The site posed a mixed chemical problem: its strands and loops presented aliphatic and aromatic side chains interspersed with hydroxyls, positive charges and backbone groups. A binder had to cover the nonpolar surface without stranding the polar groups. The target was a protein-tyrosine-phosphatase from Pancrustacea, possibly a single domain of it, and the binder was a helical miniprotein of 84 residues.

Target sequence: MQLAVRRVPPRFSMAPESVYEVMPGASLSITCVAVGSPMPYVQWKKDMTVEMTENLITKNVLQLDNIQESANYTCQAQSTLGLVTKDVSVKVQDDWWTPIVAL

Starting binder: PSEEMQKRYMKAYEAYEELLENPTLDKAREYAAFMRELVEIAREYVEELKAEGEESEEARLELETVEAYYADAEEVLAELEAAA

A model of the two together, with the target as the first chain:
Amino acid sequence: MQLAVRRVPPRFSMAPESVYEVMPGASLSITCVAVGSPMPYVQWKKDMTVEMTENLITKNVLQLDNIQESANYTCQAQSTLGLVTKDVSVKVQDDWWTPIVAL
Amino acid sequence: PSEEMQKRYMKAYEAYEELLENPTLDKAREYAAFMRELVEIAREYVEELKAEGEESEEARLELETVEAYYADAEEVLAELEAAA
């Protein structure tokens, strides 16, 4: 069996972008997929410490609704063979369209 | 399909660990069957999106991922069958 069963550390097969810019009140779904053997557990965290999702096998989607403030998130993929992370910044865009009528 | 996929990933993960502990034909067949189910579900979702005129890179990459897992499962099964 040792010849048939591979041991491959985690790696991202679908990594999110490093930065997302959104308007206040927007919603965003950020997907993270990792592969390996054993299959890695994937989890989203805020500020490297706060668990945002359950720890799921292979794929995890961070759902952010009604975004009002910028924040940093990390997708973590882990197995007994290693750990990889991808940092994601969600930035709330100041209203780049400032209507003249607002004055 | 996301909740159904996670249930199936969990069953496949458990079968994989059992196969590592006790590499028998029965365990290899069980693992391959769970991976095949994952492929079927992922493929159906991709086809549903196509039928609606939609495309999803996420759905296609997930299908590719589970197809790779299934190919590995079949490889393990074939090696055990050849050794029997």

Nothing was assayed; all structures and effects on binding were predicted by a model. Each mutant was made from, and compared with, the incumbent, the best design up to that point.

## Mutant 1: Y69R

The binder received Y69R, and the predicted outcome for binding was a decline. Tyr69, on helix 3, had hydrogen-bonded to the backbone of target Gly36 and packed against target Met39. Arginine, flexible and charged, may have suited that nonpolar neighbour poorly, but no reliable pose emerged to show it.

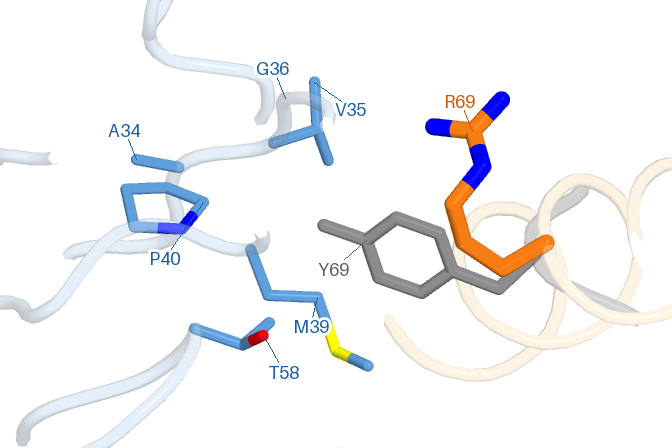
Y69R laid onto the incumbent's pose near target Gly36 and Met39, with the old side chain gray, the new one orange and target residues blue. Each close-up shows one of several predicted models, with close polar atoms joined by dashes; the text goes by what most predictions agree on, which may be fewer bonds.

## Mutant 2: Y69H

According to the prediction, Y69H made the binder worse at holding the target. Histidine kept a ring and a hydrogen-bonding group but was shorter, and perhaps could not reach target Gly36. Its placement was uncertain.

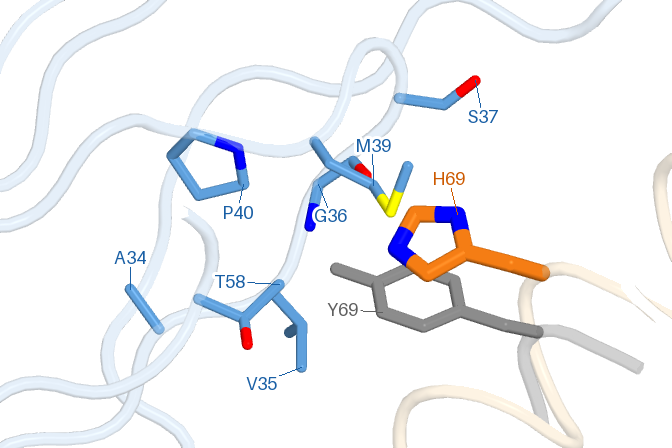
Y69H near target Gly36, Ser37 and Met39.

## Mutant 3: Y69W

With Y69W, binding was expected to decrease relative to the incumbent. The complex could not be modelled with confidence. The indole was broader than the phenol and carried its donor elsewhere, so aromatic bulk apparently did not suffice.

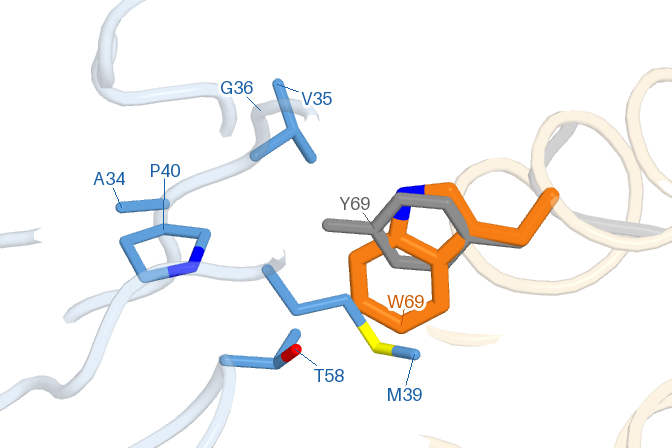
Y69W laid onto the incumbent's pose near target Gly36 and Met39.

## Mutant 4: M10W

Mutant M10W had a predicted affinity about level with the incumbent's. Met10, on helix 1, had touched target Ile57, and tryptophan also reached target Tyr41. However, binder Tyr13 left target Met39 and binder Glu58 lost its salt bridge to target Lys59, possibly cancelling the gain. Met10 was retained.

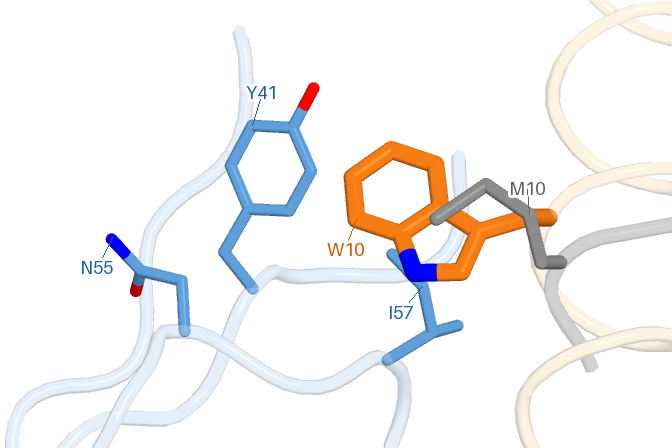
M10W near target Tyr41 and Ile57.

## Mutant 5: Y9I

The mutation Y9I brought a predicted decline in binding. Tyr9, on helix 1, had rested against target Ile57 and Thr58. The mutant had no dependable pose; the shorter, branched side chain probably could not cover the same stretch of loop.

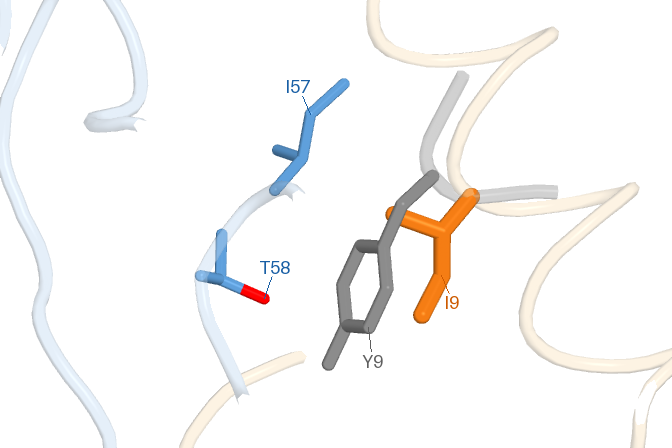
Y9I near target Ile57 and Thr58.

## Mutant 6: Y69M

The model indicated that Y69M weakened the binder's hold on the target. Methionine could in principle pack against target Met39, but it lacked the hydroxyl that had bonded to target Gly36. No trustworthy arrangement was found.

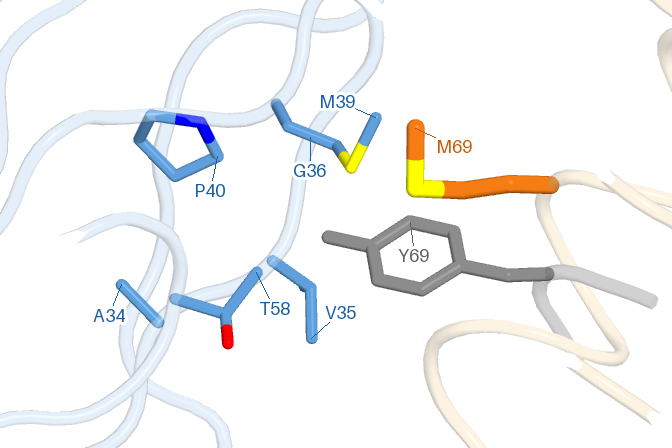
Y69M near target Gly36 and Met39.

## Mutant 7: Y69F

Once Y69F was introduced, binding was expected to fall. Although the pose was unresolved, only the hydroxyl had been removed, suggesting that the starting design relied on its hydrogen bond to the backbone of target Gly36.

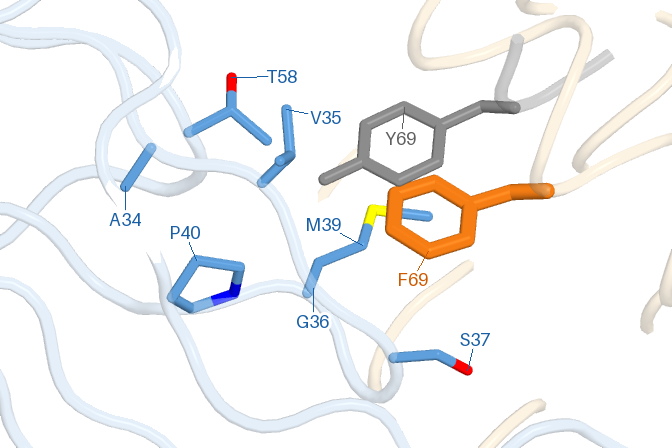
Y69F near target Gly36, Ser37 and Met39.

## Mutant 8: E58F

For E58F, predicted affinity decreased. Glu58, on helix 3, had contacted target Met14, hydrogen-bonded to target Thr31 and paired with target Lys59. Phenylalanine could make neither polar interaction, a plausible reason why the mutant was not docked convincingly.

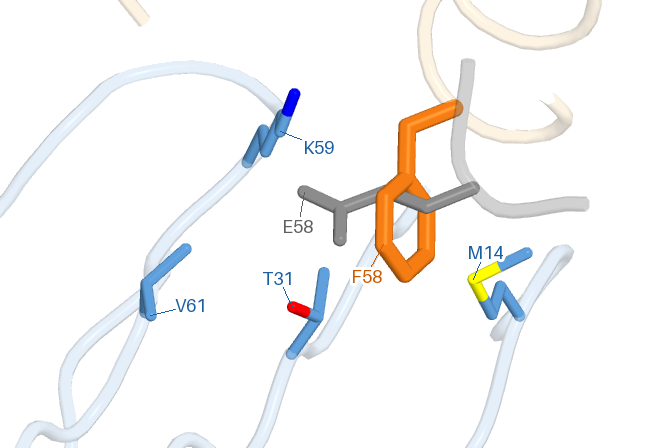
E58F near target Met14, Thr31 and Lys59.

## Mutant 9: E75N

The binder was changed by E75N, and predicted binding was essentially unaltered. Neither glutamate nor asparagine at this helix 3 position engaged the target persistently, so removing the charge seemed to cost little. The starting design remained the incumbent.

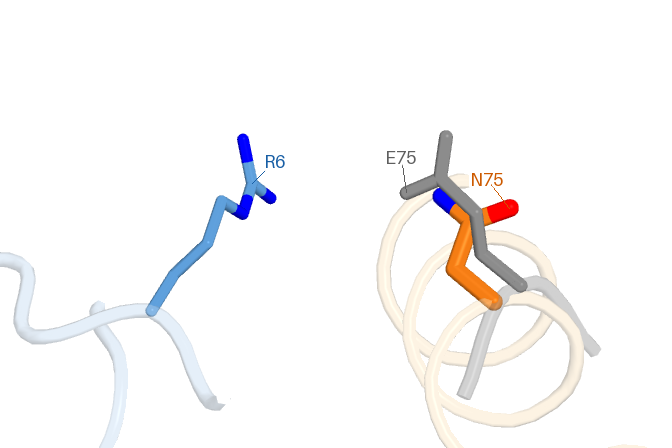
E75N near target Arg6.

## Mutant 10: L61V

According to the prediction, L61V made the binder far better at holding the target. Leu61, on helix 3, had touched only target Met14, whereas valine also met target Ser13 and Val33. Binder Thr65 gained a hydrogen bond to target Ser13, binder Glu57 reached target Met14, and binder Met35 reached target Met39, while Tyr69 gave up its bond to target Gly36.

The shorter side chain probably let the helix settle closer to the strands. L61V was carried forward.

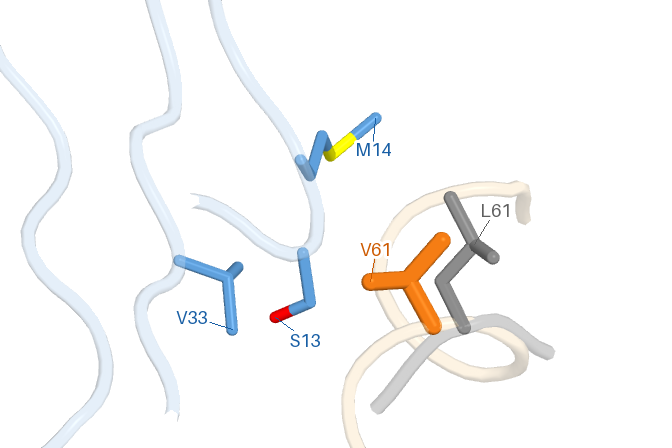
L61V near target Ser13, Met14 and Val33.

## Mutant 11: Y9L

With Y9L added, binding was expected to drop steeply. Leucine kept the contact with target Ile57 but not Thr58. Binder Tyr69 regained its bond to target Gly36, but binder Val61 and Thr65 lost target Ser13, and binder Glu62 lost its salt bridge to target Lys59. Taken with Y9I, this suggested that the reach of tyrosine helped position the whole interface.

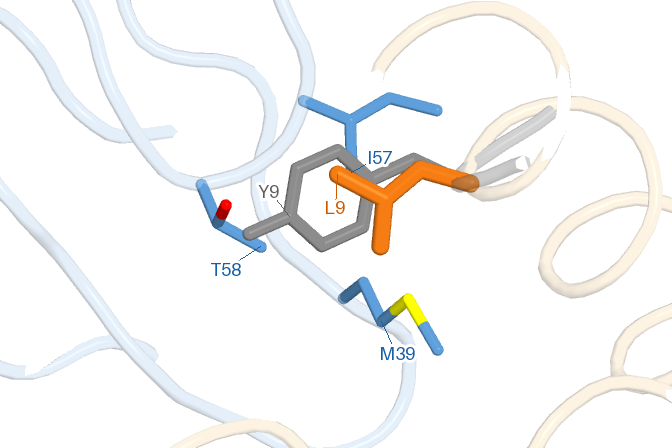
Y9L near target Met39, Ile57 and Thr58.

## Mutant 12: Y69M

Y69M was next tried alongside L61V, and predicted affinity increased. In the incumbent, Tyr69 had packed against target Val35, Met39 and Thr58, hydrogen-bonding to Thr58 and the backbone of target Ala34. Methionine kept only the packing with Val35 and Met39, a good chemical match. Binder Glu75 gained a salt bridge to target Arg6, and binder Pro23 left target Leu3.

The same mutation had lowered predicted binding in the starting design, so L61V had apparently made the hydroxyl dispensable. The incumbent became L61V/Y69M.

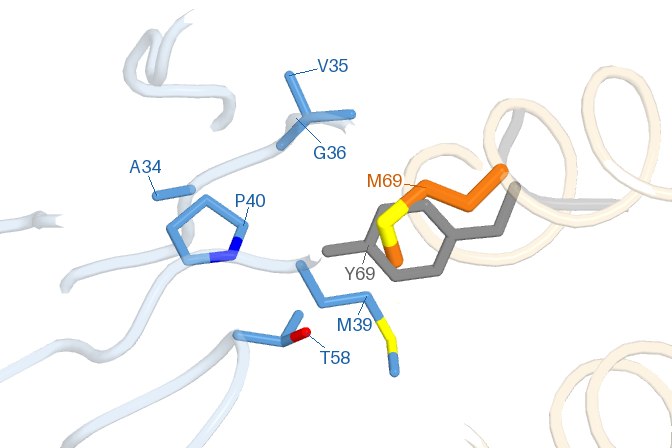
Y69M near target Ala34, Val35, Met39 and Thr58.

## Mutant 13: Q6R

The mutation Q6R produced a large predicted decline. Gln6, on helix 1, had lain against target Leu56 and hydrogen-bonded to the backbone of target Ile57. No credible pose was obtained; arginine may have been too long to reproduce that bond, and it brought positive charge near target Lys59.

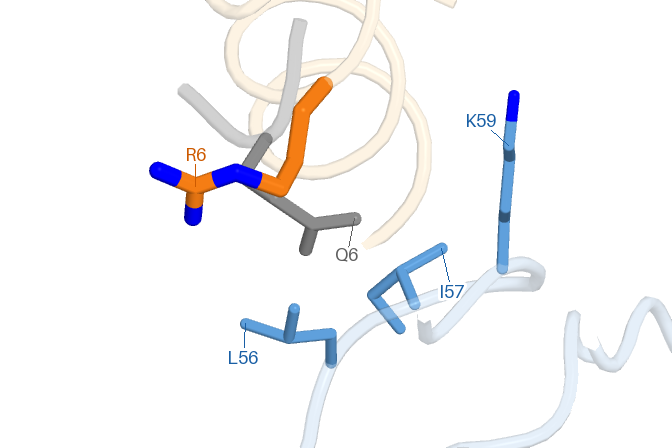
Q6R near target Leu56, Ile57 and Lys59.

## Mutant 14: V76I

By the model's estimate, V76I left the binder no better or worse at holding the target. This helix 3 position exchanged target Val5 for Leu3, while binder Tyr16 stopped packing against target Val5 and binder Glu62 against target Lys59. The added carbon seemed merely to redistribute contacts, and Val76 was kept.

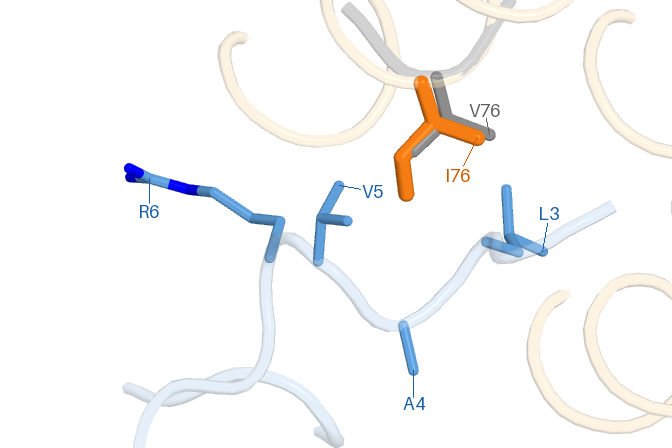
V76I near target Leu3, Val5 and Arg6.

## Mutant 15: E21Q

Once E21Q was included, binding was expected to increase. Neither residue at this helix 1 position made a lasting contact with the target. Binder Val76 gained packing against target Arg6, and binder Glu62 lost packing against target Lys59, but these shifts did not clearly explain the improvement. The mutation joined the incumbent.

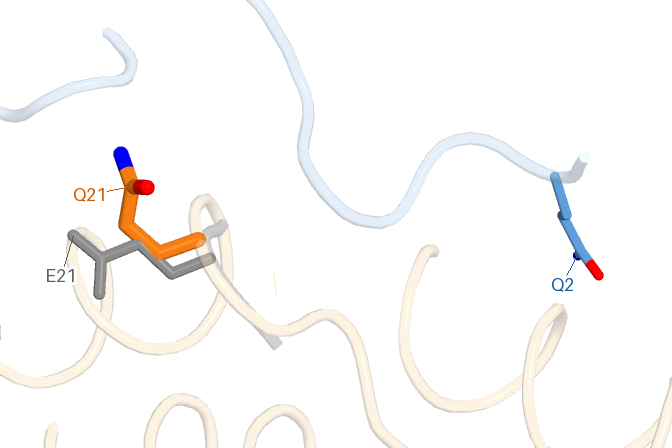
E21Q near target Gln2.

## Mutant 16: A12I

For A12I, predicted affinity fell sharply. Ala12, on helix 1, had only grazed target Met39. Isoleucine probably crowded that residue or the neighbouring binder side chains, although the structure was too uncertain to tell.

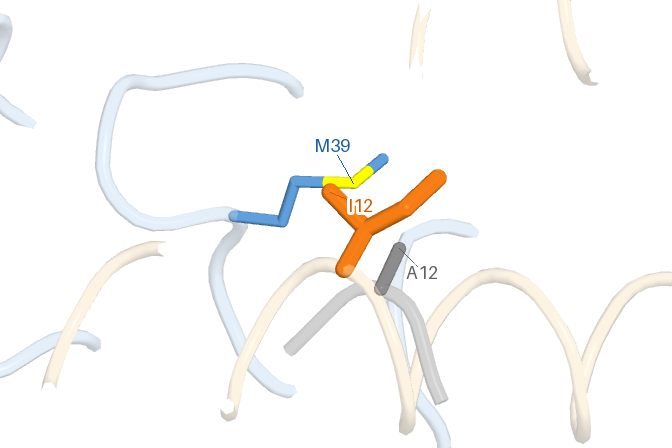
A12I near target Met39.

## Mutant 17: M35S

The binder received M35S, and the predicted outcome was a severe decline. Met35, on helix 2, had packed against target Met39, and the mutant could not be placed reliably. Small, polar serine presumably left that surface uncovered and may also have loosened the binder's own core.

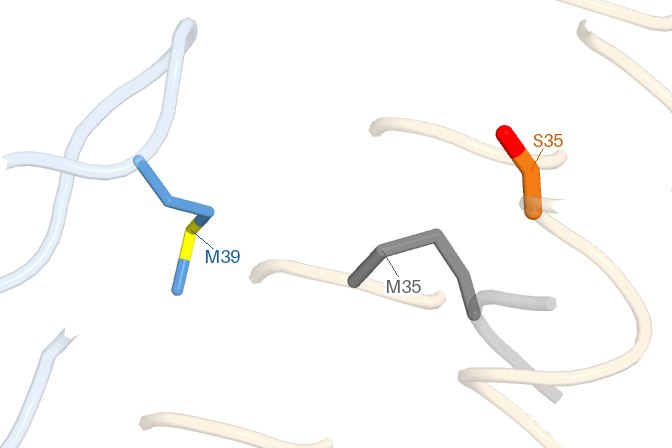
M35S near target Met39.

## Mutant 18: Q6L

According to the prediction, Q6L made the binder much worse at holding the target, and no well-defined pose resulted. Leucine matched target Leu56 in character but could not hydrogen-bond to the backbone of target Ile57. Together with Q6R, this implied a need for glutamine's particular combination of length and neutral amide.

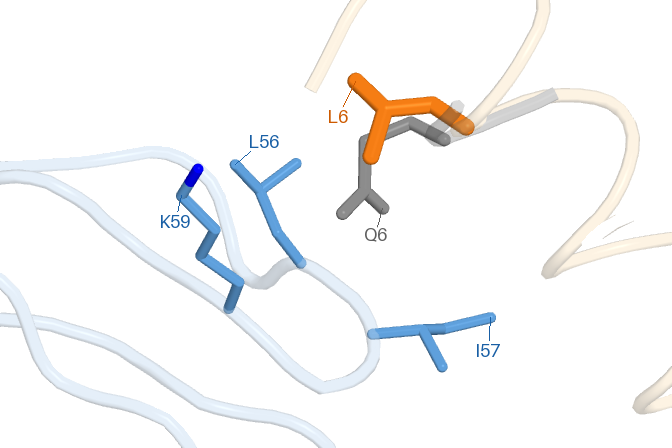
Q6L laid onto the incumbent's pose near target Leu56, Ile57 and Lys59.

## The final design and the target's preferences

The best design overall was E21Q/L61V/Y69M. It had a confidently modelled interface and was predicted to bind far better than the starting design.

Final binder: PSEEMQKRYMKAYEAYEELLQNPTLDKAREYAAFMRELVEIAREYVEELKAEGEESEEARVELETVEAMYADAEEVLAELEAAA

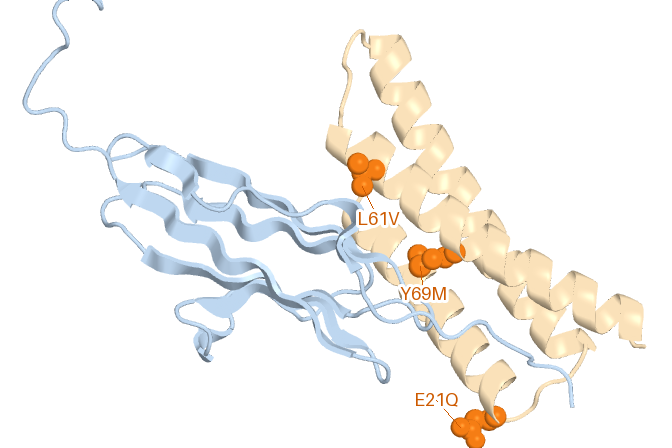
The final complex, with the target pale blue, the binder pale orange and the side chains that differ from the start as orange spheres.

Along helix 1, the predictions favoured Gln6, whose amide bonded to the backbone of target Ile57, and Tyr9, which spanned target Ile57 and Thr58. Target Met39 was surrounded by binder Tyr13, Met35 and Met69, and the model preferred a small alanine at nearby position 12 and a long nonpolar side chain at 35.

Along helix 3, they favoured compact Val61 against target Ser13, Met14 and Val33, with Glu58 hydrogen-bonded to target Thr31. Methionine surpassed tyrosine at 69 only once Val61 was present. Binder Thr65 bonded to target Ser13, Glu62 paired with target Lys59, and Glu75 and Glu79 paired with target Arg6, although none of these was tested by mutation in that arrangement. Gln21 was preferred for unclear reasons, and extra bulk at 10 or 76 brought no predicted benefit.

The predictions argued against arginine or leucine at 6, branched aliphatic residues at 9, isoleucine at 12, serine at 35, phenylalanine at 58, and replacing Tyr69 while Leu61 remained.